# Side chains at the interface of a minibinder and a PPOX class oxidoreductase

The target is a PPOX class F420-dependent oxidoreductase from Acidimicrobiales, and the starting design is a 71-residue minibinder with three helices and a trailing loop.

Target sequence: MATIPSPAQTLLGSDAVAHVWTTNPDGSPQVSVVWVIAQEDEIVFGCDGDSVKARNLATDPSILLSIEDTERNERGFQRHLVIRGKARIEPGPDPELMDKLAVKYTGLKRHPLAMRDSPSALIVRVTIDRISGVGPWIDESD

Starting design: MTEEEIRRKAREVQRRIQREVDKHGISLEDDEALVAFILPKIREIYDEFKSEGFDPALFFGFTDFDDLDPR

Predicted structure:
């Protein structure tokens, strides 16, 4: 289990969205978009229990997260954070988490849609196996 | 926008992104190469929707509408 380096904590604390990559039964990639928050060196997001990502993670917990930063490196390449990890699915709903996400991404104090309170809601917690990408979260020399 | 309209638009964006991924035969075996290749294409999709008045970043956190399994 890896810890989240400070520059990655900063990006995960921003309003940048995350792309979740899961593996379909035939081995092909499925991508979806989530709001994320970092908690105690885990990355946390909510999803519907009927979603493709929830079904895929229930059979293969390997998960890839990619977060694009608005900054480019000195060669013009877009900074992005790439996290390979393992997903742990927990029952929801979690209205308090949903409200924290809404504040972070939109400024709304209360999450405005049904997922906040939905009995089909799940919480996904990601433990980190590897961090990569382009940006200060990869340490070439310290 | 109503919740139903947000859900419908988010599914449209989700389908566009997934179609772009499927079109290129992308493999999950090289995480960095996958992300570096597809990110610019996803950004182009977001810019298109944003230019039409729908900012996907503000609405994708409503997770119940972006990849629901209709099956």
């Amino acid at each position: 289990m890896a810890t989240i380096p400070s520059p990655a904590q900063t990006l995960l604390g921003s309003d940048a969205v995350a792309h979740v990559w899961t593996t379909n039964p035939d081995g092909s990639p499925q991508v979806s978009v989530v709001w994320v928050i970092a908690q105690e060196d885990e990355i946390v997001f909510g999803c519907d229990g009927d979603s493709v990502k929830a079904r895929n993670l229930a059979t293969d917990p390997s998960i890839l997260l990619s977060i694009e930063d608005t900054e480019r490196n000195e060669r013009g390449f877009q900074r992005h954070l790439v996290i390979r990890g393992k997903a742990r699915i927990e029952p929801g709903p979690d209205p308090e988490l949903m409200d924290k996400l809404a504040v972070k991404y939109t400024g709304l104090k209360r999450h405005p849609l049904a997922m906040r309170d939905s009995p089909s809601a799940l919480i996904v917690r990601v433990t980190i196996d590897r961090i990569s990408g382009v940006g200060p979260w990869i340490d070439e020399s310290d | 926008m109503t919740e139903e309209e947000i859900r419908r638009k988010a599914r449209e964006v989700q389908r566009r992104i997934q179609r772009e991924v499927d079109k290129h035969g992308i493999s999950l075996e090289d995480d960095e190469a996958l992300v570096a290749f597809i990110l610019p294409k996803i950004r182009e999709i977001y810019d298109e929707f944003k230019s039409e008045g729908f900012d996907p970043a503000l609405f994708f956190g409503f997770t119940d509408f972006d990849d629901l399994d209709p099956r």

Binder helix 1 runs along target P29 to S32. Helix 2 lies across a sheet bearing target H19, W21, L64, S66 and V82, with binder D31 paired to target R84 and R130. Helix 3 and the trailing loop reach target W35, D48, K53 and L113.

Nothing here has been tested at the bench: all structures and binding effects are computed. Each mutant combines several replacements, so explanations for any single one are inferences.

## E32T, L39Y and G61L

Binding-wise, the E32T, L39Y, G61L mutant is predicted to be about unchanged. In helix 2, Y39 adds hydrogen bonds to target H19 and S66, while T32 gives up those to target H80 and G133. In the loop, L61 settles against target W35. Gains and losses may cancel, and the starting design remains the running best.

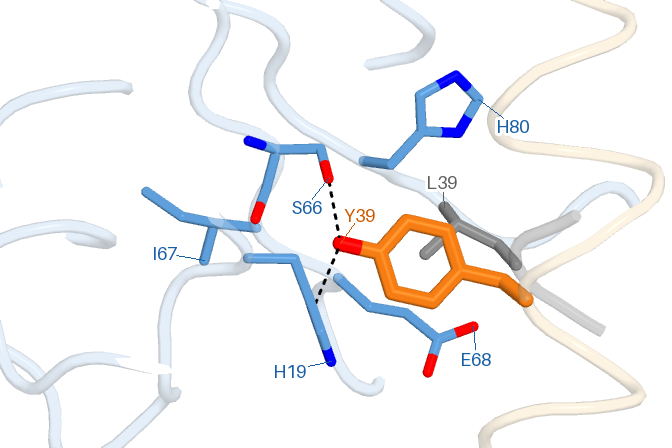
L39Y near target H19, S66 and E68, with the old side chain gray, the new one orange and target residues blue. Throughout, dashed lines are the polar contacts of just the one model drawn; only those that persist from model to model count as bonds in the text.

## F62G, T63N and D64S

The predicted change in binding with F62G, T63N and D64S is an increase. Binder D64 sat close to target D48, acid against acid; neutral S64 instead hydrogen-bonds to that residue's backbone and to target K53. N63 meets target L113. G62 surrenders the ring's contacts with target W35 and H111 to L113, but may let the loop fit more closely. All three replacements enter the running best.

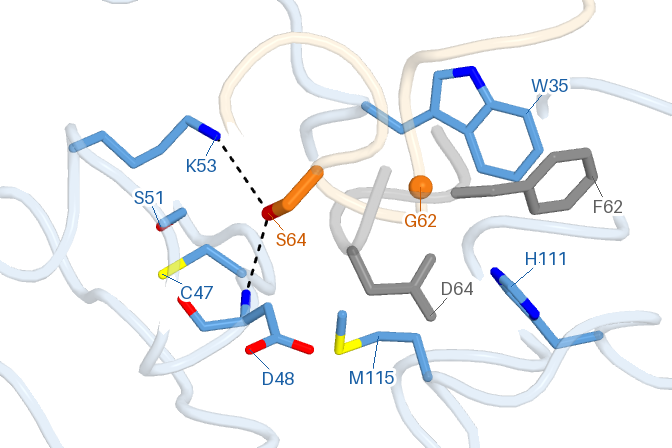
F62G and D64S among target W35, D48, K53 and M115.

## L58M, N63W and D66Q

Introduced into the binder, L58M, N63W and D66Q give a lower predicted affinity. M58 in helix 3 reaches target T106, and W63 stays against target L113. Q66, however, loses the aspartate's contact with target S32 and its hydrogen bond to the target V33 backbone, possibly loosening the loop. The running best stands.

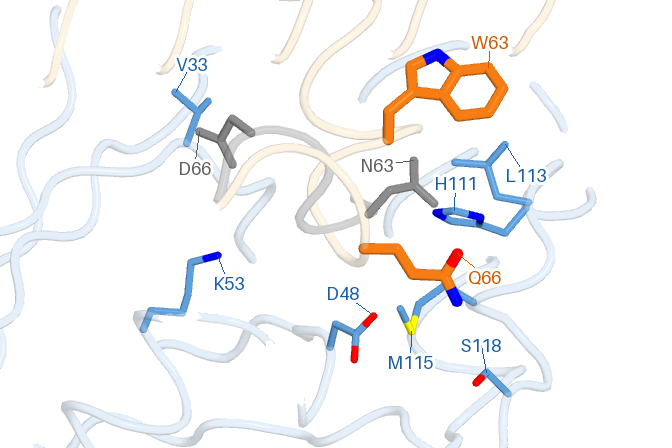
N63W and D66Q, with target V33, K53 and L113.

## D31V, V35L and A36P

The binder bearing D31V, V35L and A36P is predicted to outperform the running best. All three lie in helix 2. V31 trades a salt bridge with target R130 for nonpolar contact with target W21, P29 and L64. The longer L35 also reaches target W21, and P36 meets target F77 and H80. Fuller coverage of this largely hydrophobic patch probably helps, and binder E32 now pairs with target R84 and R130. This mutant becomes the running best.

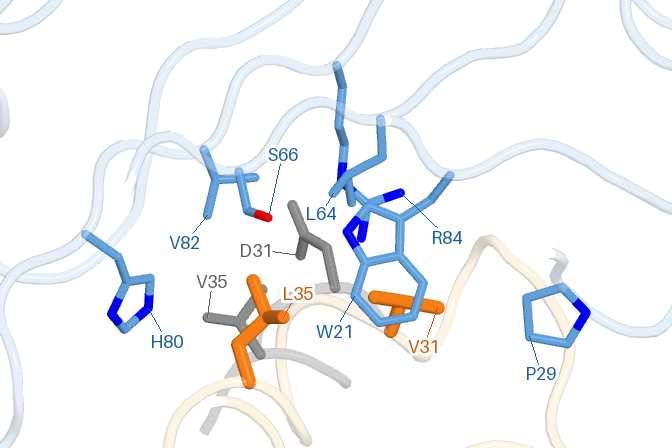
D31V and V35L facing target W21, P29, L64 and H80.

## L28Y, S51R and D67R

If L28Y, S51R and D67R are made, binding is predicted to be poorer. Y28 in helix 2 adds backbone hydrogen bonds, and position 51 stays off the interface. In the loop, R67 pairs with target D50 but abandons the aspartate's network with target S32, V52 and K53, the likeliest cost. None is kept.

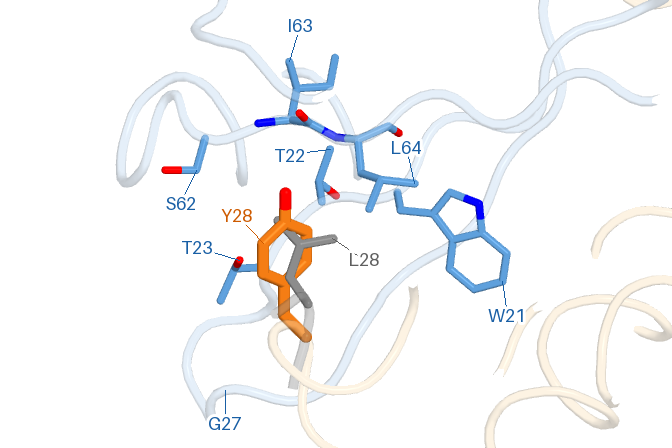
L28Y beside target W21, T23, I63 and L64.

## E32D, R43H and L68Y

Predicted binding after E32D, R43H and L68Y is worse than that of the running best. The shorter D32 keeps both salt bridges but no longer reaches target V82 or S132. That may outweigh the new hydrogen bonds from H43, in helix 2, to target E68 and from loop residue Y68 to target R55. The mutant is dropped.

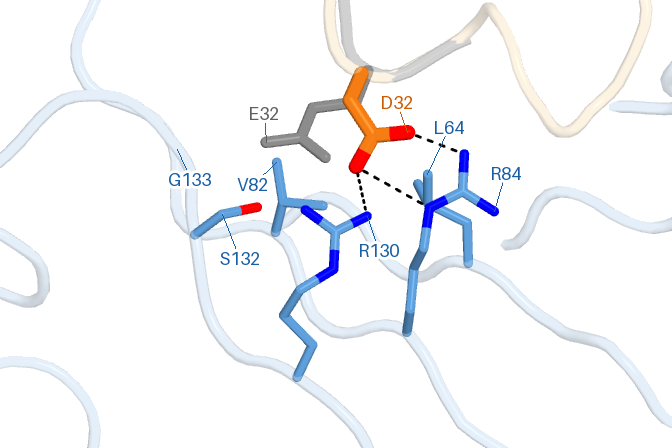
E32D with target V82, R84, R130 and S132.

## I6A, R43D and D66Q

Binding-wise, the I6A, R43D, D66Q mutant is predicted to be severely impaired. A6 in helix 1 is too short to touch target L113. D43 swaps one like-charge neighbor, target R72, for another, target E68. Q66 again lets go of target S32 and V33. The running best is unchanged.

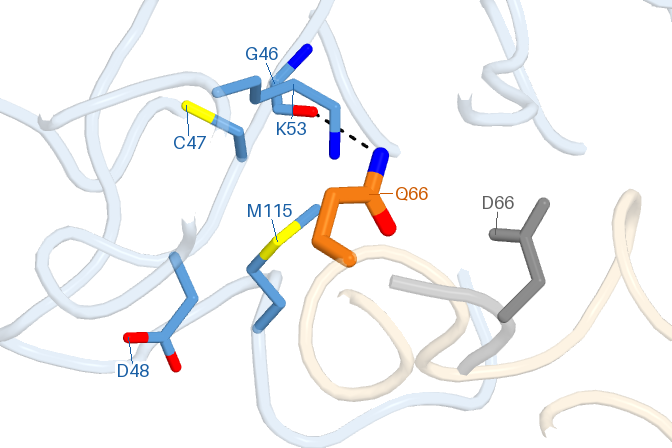
D66Q near target D48 and K53, with the old binder laid onto the new pose.

## Q14N, E32R and D69P

The computed change in binding with Q14N, E32R and D69P is a large decrease. R32 puts a positive charge where glutamate paired with target R84 and R130. Loop residue P69, lacking both charge and a backbone NH, loses the bonds to target R55 and D50. In helix 1, N14 shifts its hydrogen bond from target V31 to V33. Nothing carries forward.

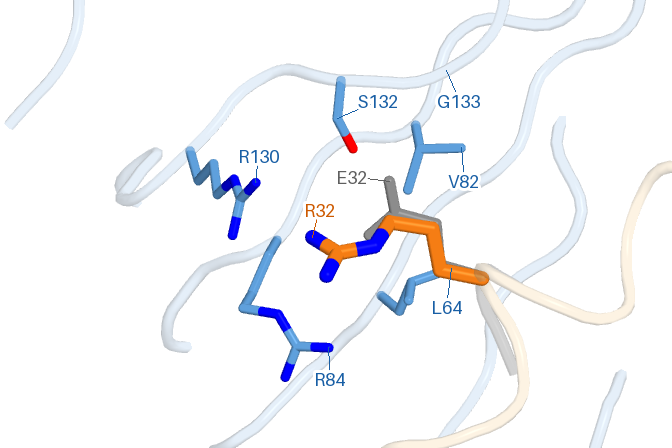
E32R beside target V82, R84 and R130.

## E29A, P36E and D67K

Introduced together, E29A, P36E and D67K sharply compromise predicted affinity. In helix 2, A29 loses a backbone hydrogen bond to target R84, and E36 only grazes target F77. K67 pairs with target D48 and D50, yet, as with arginine, new salt bridges seem a poor substitute for the aspartate's network. The running best stays.

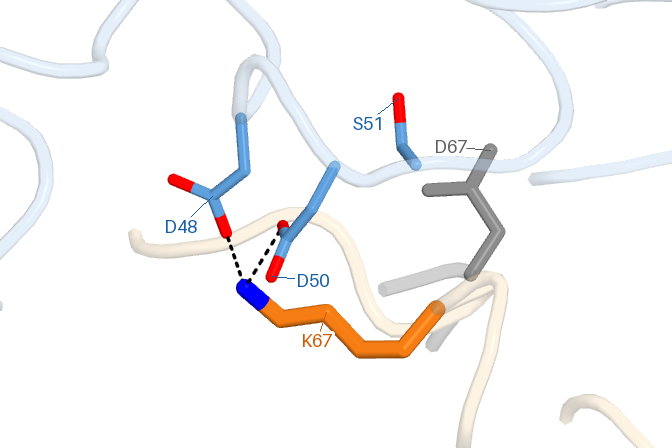
D67K near target D48, D50 and S51, with the old binder laid onto the new pose.

## D22I, L35N and D66W

The binder bearing D22I, L35N and D66W is predicted to fall far short of the running best. I22 in helix 1 gains contact with target W21 and P29, but the polar N35 withdraws from W21. W66 rests on target S32 and V33 without the aspartate's hydrogen bond. These replacements are discarded.

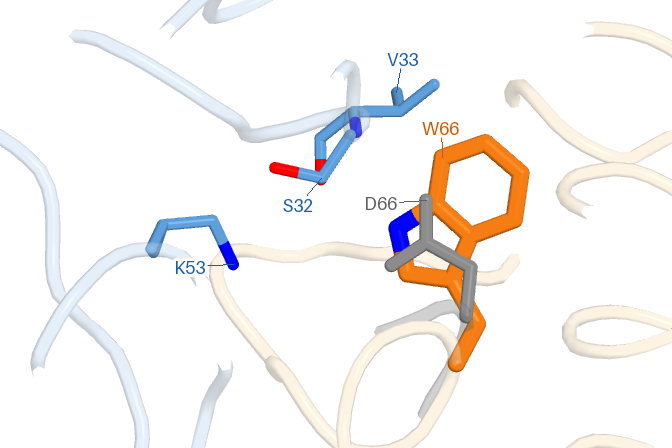
D66W with target S32, V33 and K53.

## E32T, G62D and D67I

If E32T, G62D and D67I are made, binding is expected to be poorer. T32 retains only a hydrogen bond to target R84 in place of the salt bridges. D62 loses glycine's backbone bond with target M115, and nonpolar I67 cannot pair with target K53. The running best holds.

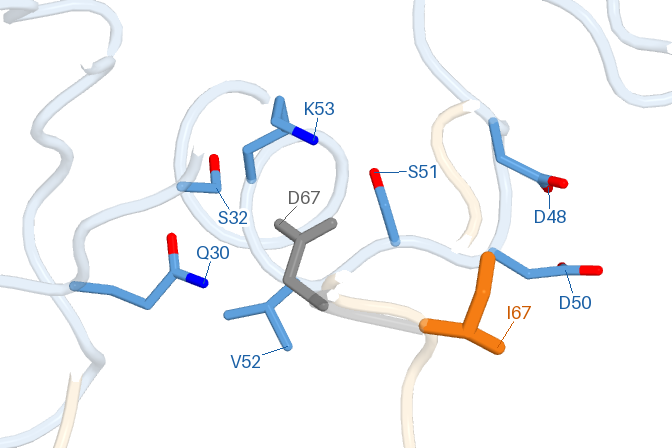
D67I among target S32, D48, V52 and K53.

## V31F, D66Y and D67T

Modelled binding after V31F, D66Y and D67T is far worse than that of the running best. F31 keeps target W21 and P29 but loses L64. Y66 finds no lasting partner and T67 only brushes the target, so two neighboring loop anchors disappear together. None is retained.

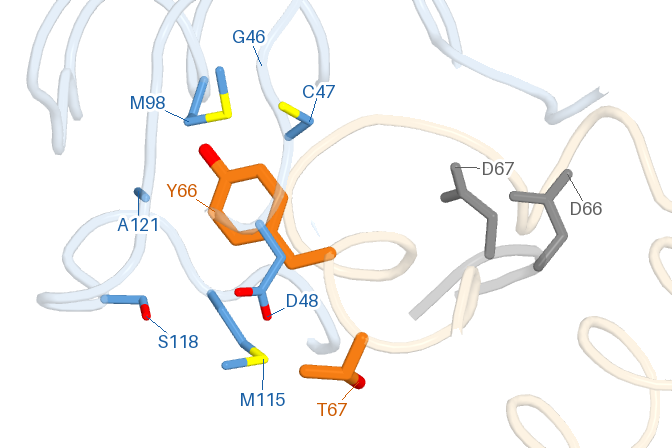
D67T and D66Y near target D48 and M115, with the old binder laid onto the new pose.

## L35Q, S64R and D67S

Binding-wise, the L35Q, S64R, D67S mutant is predicted to be greatly impaired. Q35 hydrogen-bonds to target S66 but brings an amide against target W21. R64 pairs with target D48 at the expense of serine's hydrogen bonds, and S67 loses the aspartate's network. The whole binder shifts, which further blurs the cause. The running best remains.

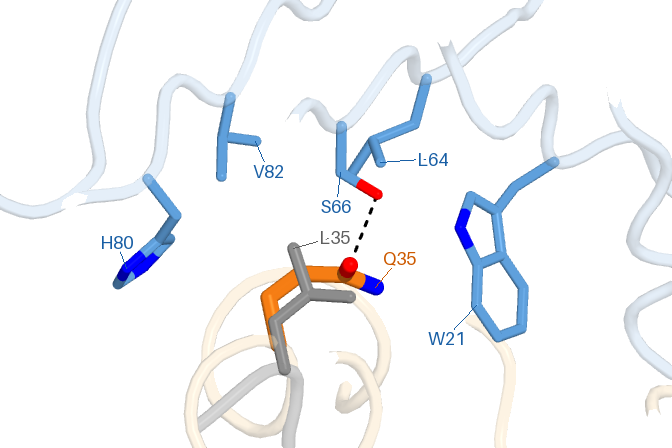
L35Q facing target W21, S66 and V82.

## L35V, I38L and S64D

The predicted change in binding with L35V, I38L and S64D is a steep decrease. V35 loses target W21, although L38, also in helix 2, picks it up. D64 bonds to the target D48 backbone and pairs with target K53. The contacts do not readily explain so large a drop, though returning an acid beside target D48 may contribute. The mutant is set aside.

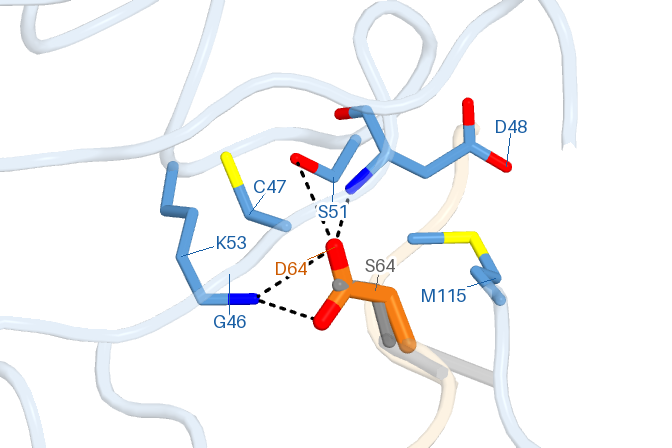
S64D beside target C47, D48, S51 and K53.

## Q18R, L28R and G62D

Introduced into the binder, Q18R, L28R and G62D give a much lower predicted affinity. R18 in helix 1 forfeits glutamine's hydrogen bonds to the backbone of target P29 and V31. R28 keeps target W21 but leaves S62 and I63, and D62 again loses the bond with target M115. Nothing is kept.

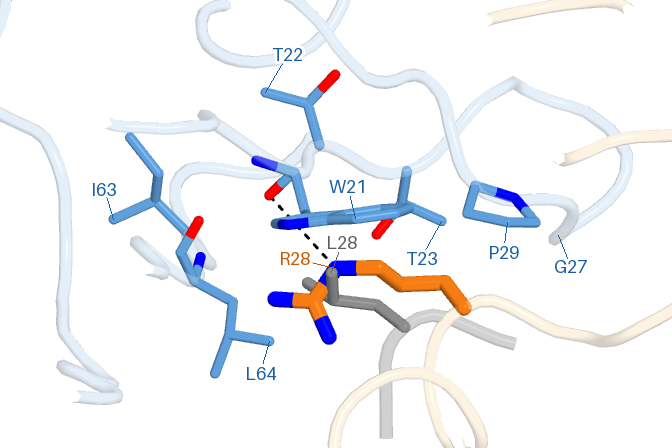
L28R with target W21, T23, G27 and P29.

## V21T, S64A and R71K

The binder bearing V21T, S64A and R71K is predicted to underperform the running best by a wide margin. T21 in helix 1 adds a hydrogen bond to target W21, and the terminal K71 stays clear of the target. A64 has no hydroxyl and loses hold of target D48 and K53, a plausible cause. The running best stands.

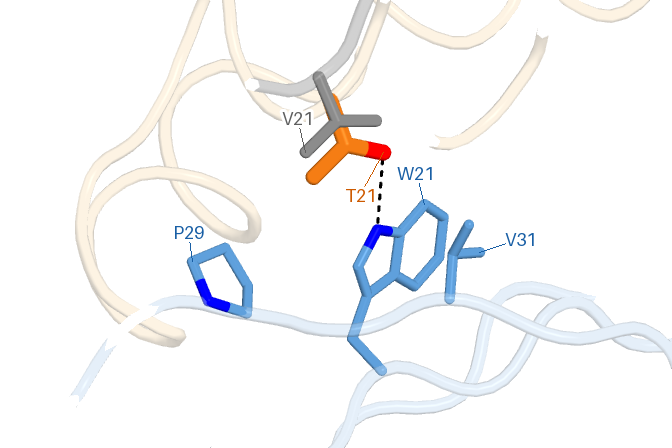
V21T next to target W21, P29 and V31.

## E29D, L35N and R43S

If E29D, L35N and R43S are made, binding is predicted to be much poorer. D29 gains a salt bridge to target R84, and S43 removes a positive charge near target R72. Both look helpful, which points toward N35, again detached from target W21. The mutant is not adopted.

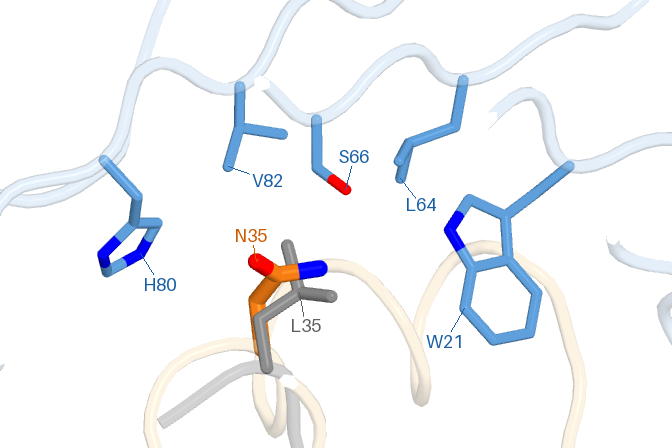
L35N with target W21, H80 and V82.

## Q18L, S27Q and L68H

Computed binding after Q18L, S27Q and L68H is far below that of the running best. L18 touches target Q30 and V31 but cannot hydrogen-bond to their strand. H68 loses leucine's contact with target D48, while loop position 27 stays peripheral. None carries forward.

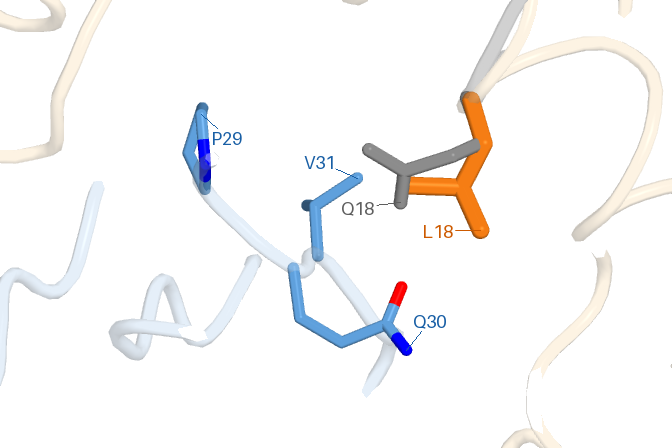
Q18L along target P29, Q30 and V31.

## The final design

The best design overall carries D31V, V35L, A36P, F62G, T63N and D64S. It is predicted to bind far better than the start, with a confidently modelled interface.

Final design: MTEEEIRRKAREVQRRIQREVDKHGISLEDVEALLPFILPKIREIYDEFKSEGFDPALFFGGNSFDDLDPR

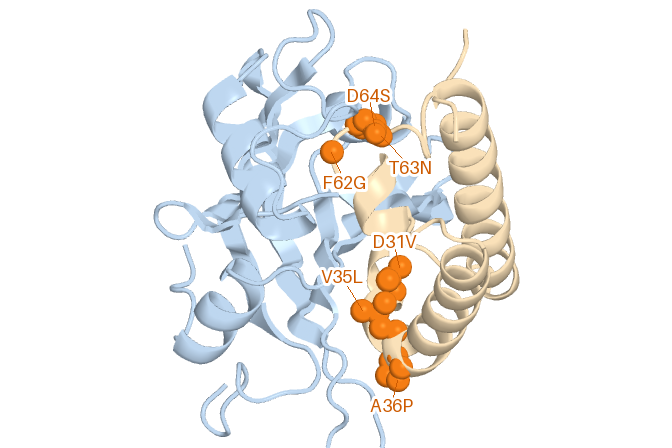
The final complex, with the target pale blue, the binder pale orange and side chains that differ from the start as orange spheres.

## What this target wants from a binder

The predictions favor nonpolar coverage of target W21, L64 and H80, supplied by binder V21, L28, V31, L35 and P36. Beside that patch, they favor a long acid at binder position 32 for target R84 and R130, and glutamine at 18 for the backbone of target P29 and V31.

In the binder's loop, they favor glycine at 62, serine at 64 between target D48 and K53, and aspartates at 66, 67 and 69 for target V33, K53 and R55 respectively. Every mutant that replaces D66 or D67 is predicted to bind worse, though always with other changes alongside.

On the same evidence, the predictions argue against polar side chains at binder position 35, a positive charge at 32 or 67, an acid at 62 or 64, and trading the loop's hydrogen bonds for bulk.